# Substitutions in a minibinder against an aminomethyltransferase folate-binding domain

The target is an aminomethyltransferase folate-binding domain-containing protein from Thermoleophilia.

Target sequence: MSLAFLSPEGAAPARSPMADLTQAAGATYEVRGGWEVATSFGDATAEVAACAETVGFADLSHLGKLELQGAVPDVPLGAAQRTEDGWHCPVTPTRAFVLTTAAPPEDLGGVHVLDVTASFGAMVIAGPLARETFARFCALDLRPKVTPVHAFRPGSVARTPGYVLREAADRYLVLFGAAYGAYFWETVDDAARHLGGRPVGVDALPDIAVAAEESVHA

Starting binder: SELIDRLRDQGFSDDDLDRIEQHMADGDFMAAMEVLFNGLEENPPDPEDEEELKDLFVDEYMEVQASQ

Modelled complex:
């Protein structure tokens, strides 16, 4: 019996490059936007608590990733612009990434769009120990003076090329080549568990807070 | 450039240096850094020098983008 019977359009949903590892860690999944998404690791309360009290790490590889030619946000290279459904990140003076939970726009008027969602794995690392977790595998300087909230930095992450976006004071999104997914998951898992962290489903992640958390009103 | 001179001194071939410069000019950080990592694997520096080269690489990439 083919699995096409279980998919109304006859196609199986896309899987994260880390899916074998999230499955081994006990993930349960929902299909969102044509992707199998790890929404829980079996204890929603503990997962929420990890993001609030230590560190949680989640598979975000389903996050839509678009490369645009001709529509660049009005922020400097090295920063990202917050949008309703994600981020608009300049890459060159004429090219940008869009990171989004929404469907791609149908027409951007003179803008070329390439969907690169499957080309990158992605993870979110969130919690008061998120920066300390990163420091165990990444030499990139994540101090707030160098990597302020909304910084979008290319660099070496876990000895592989990647991008780091600081989405909020205690929340980082990392992009990496999809082929490195299993290695990246294991690296982050080891670093986070050393600090008492755990894998979390995407639904356990806190909302992205802006501005007020980066205020240096002292 | 300082990066290219240092990578040449580290043993990178002219072909790899040309590929790095082309990927940087194209704004393809992932491809550019992959060439760097492969070259560093074949011509391993001391660990402190490796981290310095990676930092210089990112700085050069960002400068190339800002100048275009």
């Amino acid at each position: 019996m083919s699995l096409a019977f279980l998919s109304p359009e006859g196609a199986a949903p896309a899987r994260s490059p880390m899916a074998d590892l999230t499955q081994a860690a006990g993930a349960t999944y929902e299909v969102r936007g044509g992707w199998e998404v790890a929404t829980s690791f079996g204890d929603a309360t503990a997962e929420v608590a990890a993001c609030a009290e230590t560190v949680g790490f989640a598979d975000l590889s389903h996050l839509g990733k678009l490369e645009l030619q001709g529509a660049v946000p009005d922020v400097p290279l090295g920063a990202a612009q917050r949008t309703e459904d994600g981020w608009h990140c300049p890459v060159t003076p004429t090219r940008a990434f869009v990171l989004t939970t929404a469907a791609p726009p149908e027409d951007l008027g003179g803008v070329h769009v390439l969907d690169v969602t499957a080309s990158f794995g992605a993870m979110v690392i969130a919690g008061p120990l998120a920066r300390e977790t990163f420091a165990r595998f990444c030499a990139l300087d994540l101090r707030p003076k160098v990597t302020p909230v909304h910084a979008f930095r290319p660099g070496s992450v876990a000895r592989t090329p990647g991008y780091v976006l600081r989405e909020a004071a205690d929340r980082y999104l990392v992009l990496f080549g999809a082929a490195y997914g299993a290695y990246f998951w294991e690296t982050v898992d080891d670093a986070a568990r050393h600090l008492g962290g755990r894998p979390v489903g995407v639904d356990a992640l806190p909302d992205i807070a802006v501005a007020a958390e980066e205020s240096v009103h002292a | 450039s300082e990066l290219i001179d240092r990578l040449r001194d580290q043993g990178f071939s002219d072909d790899d240096l040309d590929r790095i410069e082309q990927h940087m000019a194209d704004g393809d950080f992932m491809a550019a850094m992959e060439v760097l990592f492969n070259g560093l694997e074949e011509n391993p520096p001391d660990p402190e020098d490796e981290e310095e080269l990676k930092d210089l690489f990112v700085d050069e990439y960002m400068e190339v983008q800002a100048s275009q």

All structures and binding effects described here were computed, and none was measured.

## 1. Phe29, Met30, Tyr61 and Gln68

Phe29→Ile + Met30→Lys + Tyr61→Asn + Gln68→Glu was predicted to impair binding severely. In the starting design, the first baseline, Phe29 lay against target Pro154, Gly155 and Tyr163, and Met30 against a patch including Phe120, Pro161 and Tyr163. Tyr61 met target Pro154, and Gln68 met Pro93. The variant could not be placed reliably. Burying a charged lysine among nonpolar rings may have been costly, although no substitution was isolated.

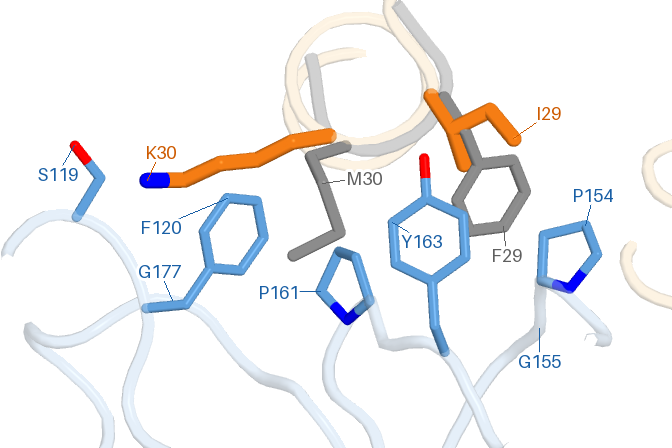
Met30→Lys and Phe29→Ile overlaid on the earlier pose near target Phe120, Pro154, Pro161 and Tyr163, with old side chains gray, new ones orange and target residues blue. Throughout, dashed lines are the polar contacts of just the one model drawn; only those that persist from model to model count as bonds in the text.

## 2. Asp55

Asp55→Asn was predicted to be deleterious. Neither side chain at this position in helix 4 made a stable contact with the target, so the contacts did not explain the cost of removing the charge.

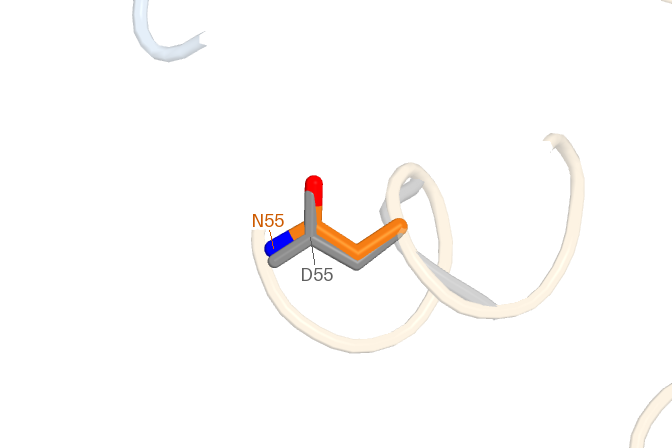
Asp55→Asn, with no target residue near enough to be drawn.

## 3. Phe37

Phe37→Pro was expected to give a weaker binder. The phenyl ring in helix 3 had covered target Ser156, Arg159, Thr160 and Pro161, and proline kept none of these contacts. Binder Met33 also lost target Gly155, and Glu34 lost its hydrogen bond to target Tyr180. Proline lacks a backbone amide hydrogen and probably disturbed the helix as well as covering less surface.

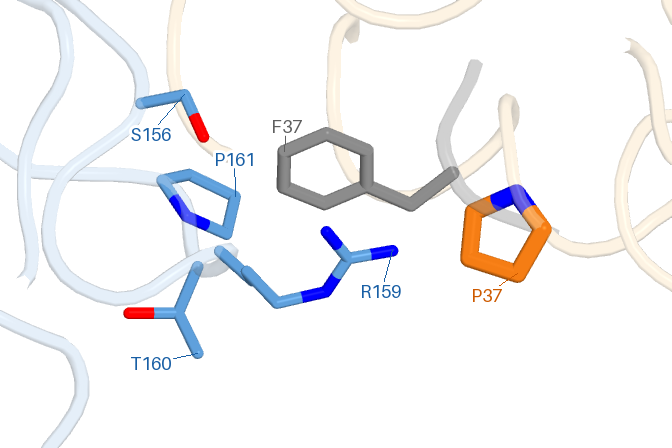
Phe37→Pro beside target Ser156, Arg159, Thr160 and Pro161.

## 4. Gly27, Phe29, Met33 and Val58

Gly27→Tyr + Phe29→Ile + Met33→Arg + Val58→Ser was far inferior by the score, and no dependable pose emerged. The backbone of loop residue Gly27 had hydrogen-bonded to target Arg95, Met33 had rested on target Gly155, Ser156 and Pro161, and Val58 had grazed Pro154 and Gly155. Arginine may have been a poor fit for the uncharged surface under Met33, but the loop and Phe29 changed too.

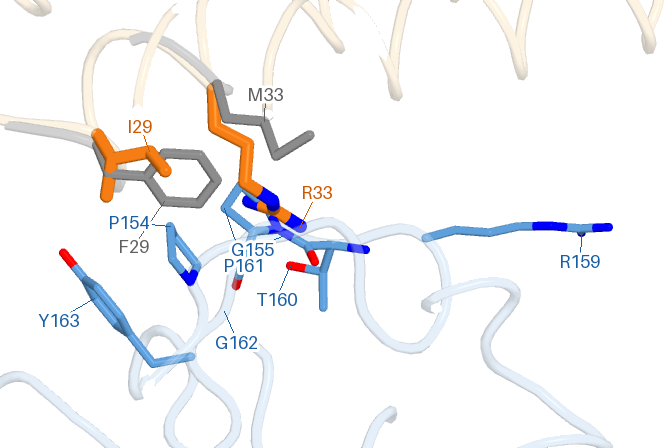
Met33→Arg and Phe29→Ile overlaid on the earlier pose near target Pro154, Gly155, Pro161 and Tyr163.

## 5. Phe37

Phe37→Leu was predicted to improve binding and became the baseline. Leucine retained target Ser156, Thr160 and Pro161, though not Arg159. New contacts appeared along helix 4: Glu51 with target Ala139, Lys54 with Ser156, and a hydrogen bond from Tyr61 to the backbone of target Val91. A smaller hydrophobic residue that still favors a helix, unlike proline, may have let the binder settle closer.

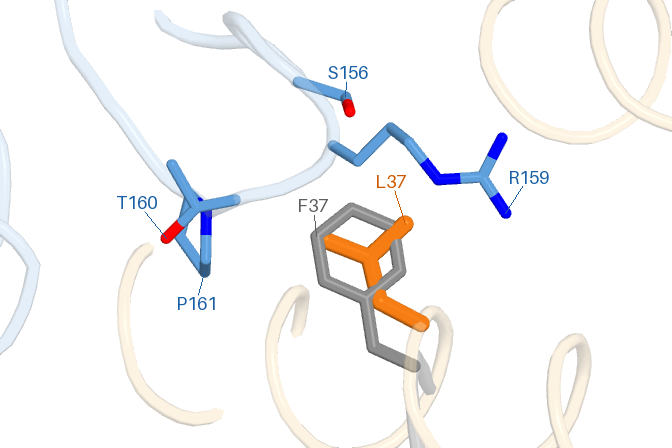
Phe37→Leu beside target Ser156, Arg159, Thr160 and Pro161.

## 6. Glu34

Glu34→Asn was predicted to be neutral, and the baseline stood. The shorter side chain in helix 3 gave up the hydrogen bond to target Tyr180 and only brushed that residue and Pro161. The bond apparently contributed little, as is common where water competes for polar groups.

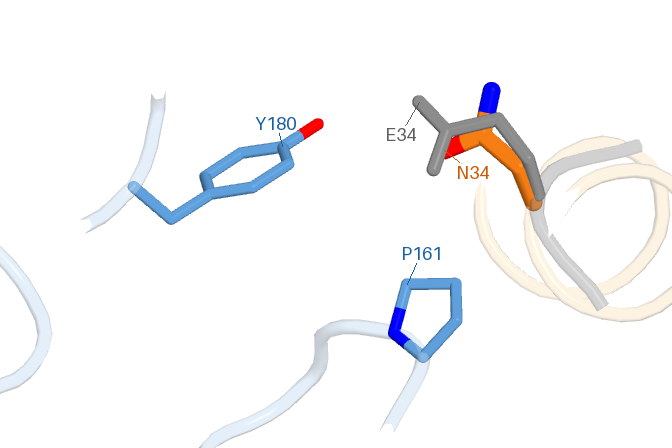
Glu34→Asn near target Pro161 and Tyr180.

## 7. Phe29, Leu37, Glu50 and Gln68

Phe29→Trp + Leu37→Gln + Glu50→Pro + Gln68→Tyr was much less likely to bind, by the model, and its placement was uncertain. Glu50 and Gln68 had only skimmed target Arg159 and Pro93, respectively, whereas Phe29 and Leu37 had been well seated. A bulkier ring at 29, a polar amide at 37 and a proline in helix 4 were all plausible liabilities.

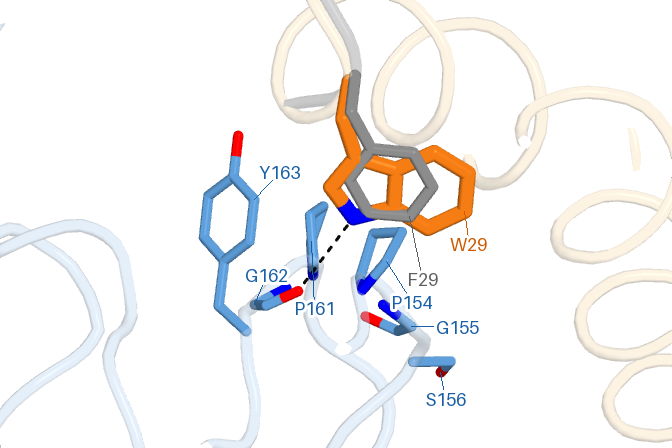
Phe29→Trp near target Pro154, Gly155, Pro161 and Tyr163.

## 8. Glu51, Lys54 and Asp55

Glu51→Asp + Lys54→Ser + Asp55→Asn was predicted to be beneficial, and all three were carried forward. In helix 4, Asp51 kept the contact with target Ala139, Ser54 largely withdrew from target Ser156, and Asn55 formed a new hydrogen bond to the Ala139 backbone. Binder Val58 gained packing against target Pro154, while Asp26 lost its backbone hydrogen bond to target Arg95.

Asn55 alone had been unfavorable in variant 2, so its value seemed to depend on context. The shorter neighbors, or the Leu37 acquired since, may have brought its amide within reach of the target.

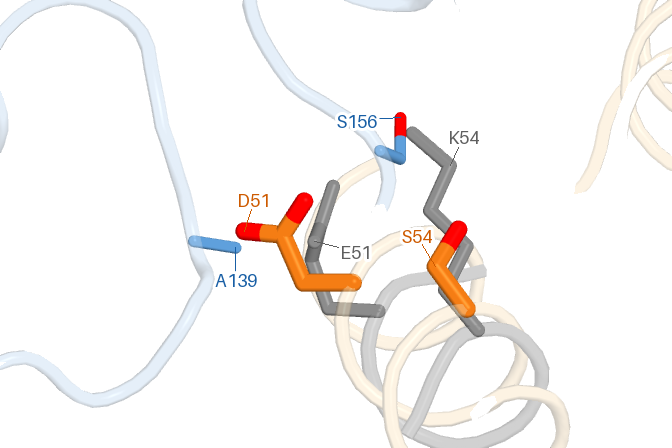
Glu51→Asp and Lys54→Ser beside target Ala139 and Ser156.

## 9. Phe29, Glu50 and Tyr61

Phe29→Leu + Glu50→Arg + Tyr61→Arg was predicted to be strongly deleterious. Leu29 held target Pro154 but lost Gly155 and Tyr163. In the current baseline Glu50 formed a salt bridge with target Arg159, and Arg50 put two positive charges together instead. Arg61 kept neither the hydrogen bond to target Val91 nor the packing on Pro154, and binder Met30 shifted off target Phe120. Lost packing and repulsion probably both contributed.

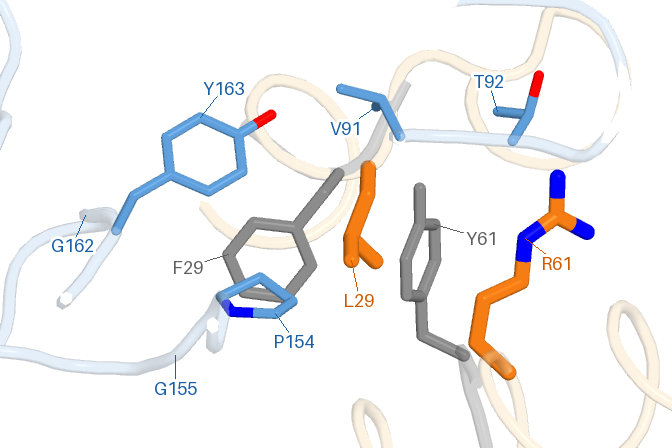
Phe29→Leu and Tyr61→Arg near target Val91, Pro154, Gly155 and Tyr163.

## 10. Phe29, Met30, Met33 and Asp51

Phe29→Met + Met30→Leu + Met33→Trp + Asp51→Trp was expected to make a much weaker binder. No credible arrangement with the target was found. The first three residues had together covered target Pro154 to Ser156 and Pro161 to Tyr163, while Asp51 had met Ala139. All the replacements were hydrophobic, which suggested that shape mattered as well as nonpolar character.

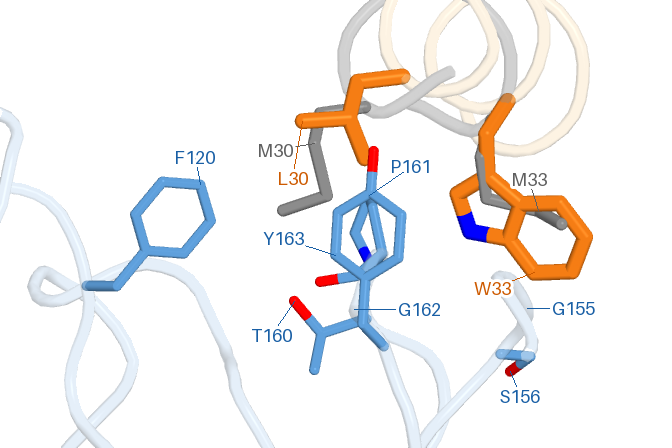
Met30→Leu and Met33→Trp near target Phe120, Gly155, Ser156, Pro161 and Tyr163.

## 11. Asp26, Phe29, Ser54 and Ala66

Asp26→Gln + Phe29→Leu + Ser54→Gly + Ala66→Leu was markedly inferior by the score. Gln26, like aspartate, only grazed target Arg95. Leu29 retained target Pro154 and Tyr163 but lost Gly155, Gly54 gave up a faint contact with Ser156, and Leu66 packed more fully against Leu77. These modest changes did not readily explain so large a decline. Loss of the flat phenyl ring, or a helix loosened by glycine, may have been involved.

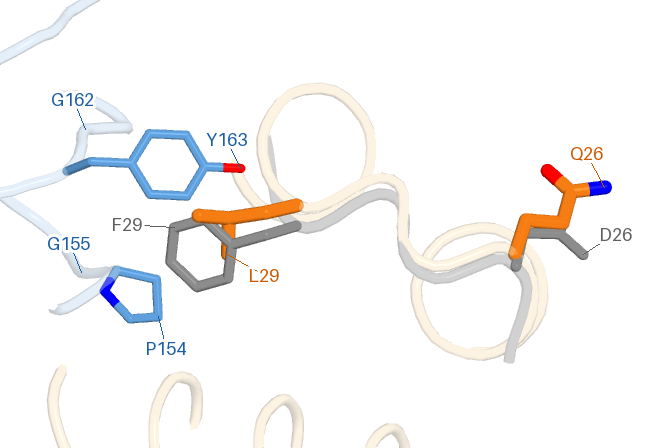
Phe29→Leu and Asp26→Gln, shown with target Pro154, Gly155, Gly162 and Tyr163.

## 12. Leu37, Glu50, Asp51 and Ala66

Leu37→Lys + Glu50→Lys + Asp51→Glu + Ala66→Leu was predicted to impair binding greatly, and the binder adopted a different pose. Lys37 ended up near target Leu77, Lys50 and Glu51 near Thr94, and Leu66 on Thr160 and Pro161, where Leu37 had been. Both lysines replaced residues that had adjoined target Arg159, so repulsion may have disfavored the original orientation.

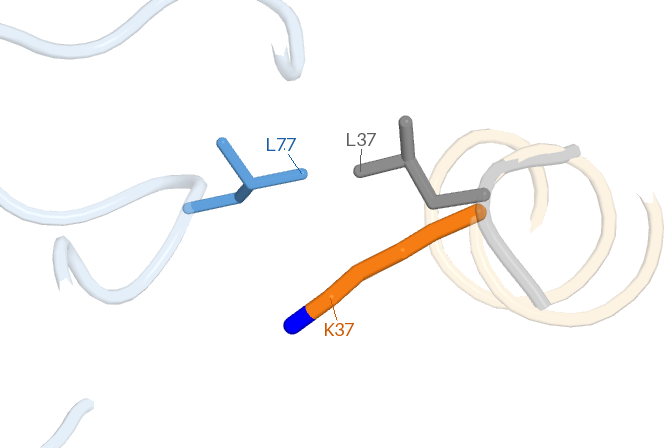
Leu37→Lys near target Leu77, with the old binder overlaid on the new pose.

## 13. Tyr61

Tyr61→Asn made the design less likely to bind, by the model. Tyrosine had extended from helix 4 to hydrogen-bond with the backbone of target Val91 while packing against Pro154. Asparagine kept only a glancing contact with Pro154. Since the longer arginine had also lost both interactions in variant 9, the site seemed to suit a rigid ring with a hydroxyl at its tip.

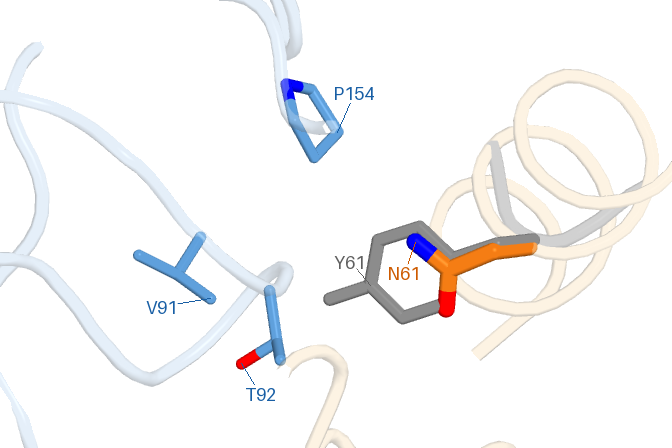
Tyr61→Asn near target Val91, Thr92 and Pro154.

## 14. Gly27, Phe29 and Met62

Gly27→Glu + Phe29→Tyr + Met62→Asp was predicted to be highly deleterious, and the complex could not be modelled with confidence. Met62 in helix 4 had lain against target Leu77 and Pro154, a nonpolar surface offering a carboxylate no partner. The added hydroxyl at 29, or the loss of glycine's flexibility beside target Arg95, could also have contributed.

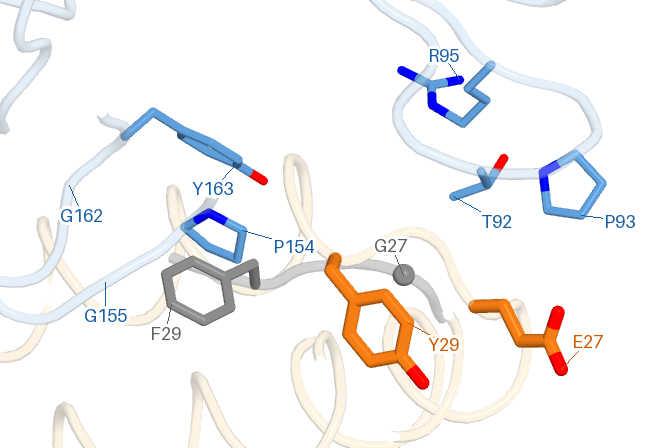
Phe29→Tyr and Gly27→Glu near target Arg95, Pro154, Gly155 and Tyr163.

## 15. His23, Leu36, Glu41 and Phe57

His23→Tyr + Leu36→Val + Glu41→Asp + Phe57→Leu was expected to give a stronger binder and became the baseline. None of the old residues had a lasting contact with the target. Of the new ones only Asp41 in helix 3 did, forming a salt bridge with target Arg159. Binder Leu37 also regained target Ser156, and Gln65 settled against Thr92 and Pro93. The salt bridge was a likely contributor, but the other substitutions may have helped by adjusting the binder's own packing.

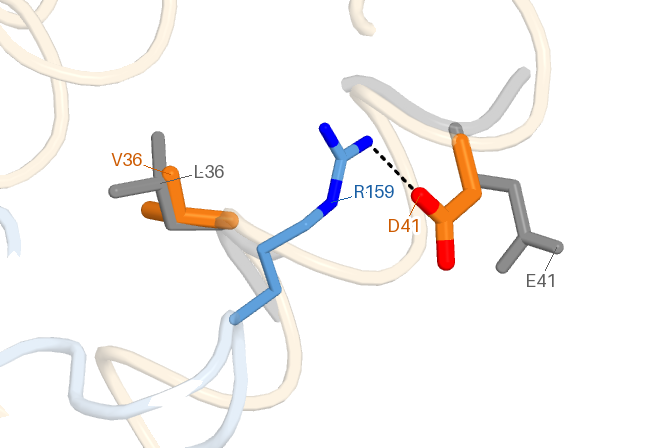
Glu41→Asp and Leu36→Val, shown with target Arg159.

## 16. Gly27, Asn55 and Gln65

Gly27→Trp + Asn55→Phe + Gln65→Leu was predicted to impair binding sharply. Trp27 kept the backbone hydrogen bond to target Arg95 and added packing on Thr92 and Pro93. Phe55 lay against target Ala139 and Leu140 but lost the hydrogen bond, and Leu65 exchanged Pro93 for Leu77. Binder Met33 lost target Gly155. The added nonpolar contacts may have come at the expense of polar pairing and central fit.

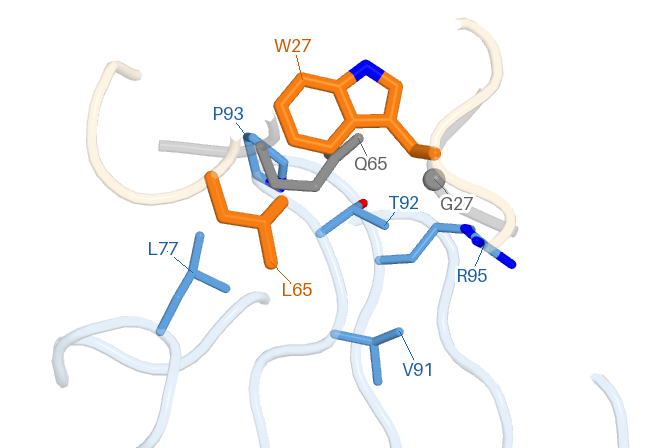
Gln65→Leu and Gly27→Trp near target Leu77, Thr92, Pro93 and Arg95.

## The final design

Variant 15 was the best overall, with a confidently modelled interface and predicted binding far better than at the start. It carried His23→Tyr + Leu36→Val + Phe37→Leu + Glu41→Asp + Glu51→Asp + Lys54→Ser + Asp55→Asn + Phe57→Leu.

Final binder: SELIDRLRDQGFSDDDLDRIEQYMADGDFMAAMEVVLNGLDENPPDPEDEDELSNLLVDEYMEVQASQ

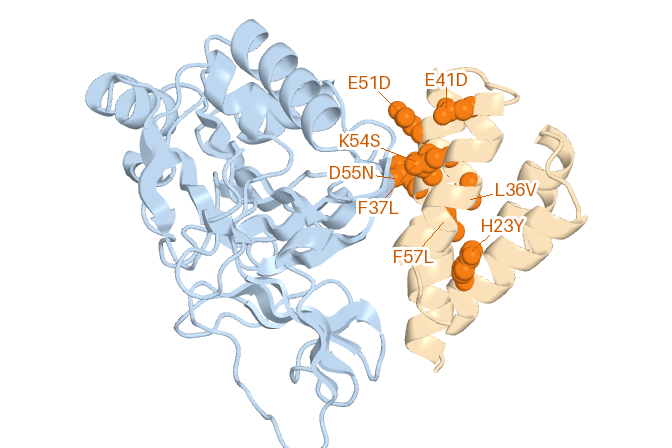
The final complex, with the target pale blue, the binder pale orange and side chains that differ from the start as orange spheres.

## What the predictions favor for this target

The predictions favored a nonpolar center made of binder Phe29, Met30, Met33 and Leu37, laid across target Pro154 to Tyr163, with Val58 and Met62 also against Pro154. Every variant replacing Phe29 fared much worse, although each carried other substitutions. Single substitutions gave firmer evidence: leucine was preferred to phenylalanine or proline at 37, and tyrosine to asparagine at 61, whereas the Glu34 hydrogen bond appeared dispensable.

Around this center, the favored design placed the acidic Asp41 and Glu50 beside target Arg159 and the backbone of Gly27 against target Arg95. Tyr61 bonded to the backbone of target Val91, and Asn55, with short neighbors at 51 and 54, to that of Ala139.

The predictions argued against proline within the binding helices and, with less certainty because the substitutions came in groups, against charges on the nonpolar center, positive residues near target Arg159, and bulky hydrophobic replacements for Gly27 and Asn55.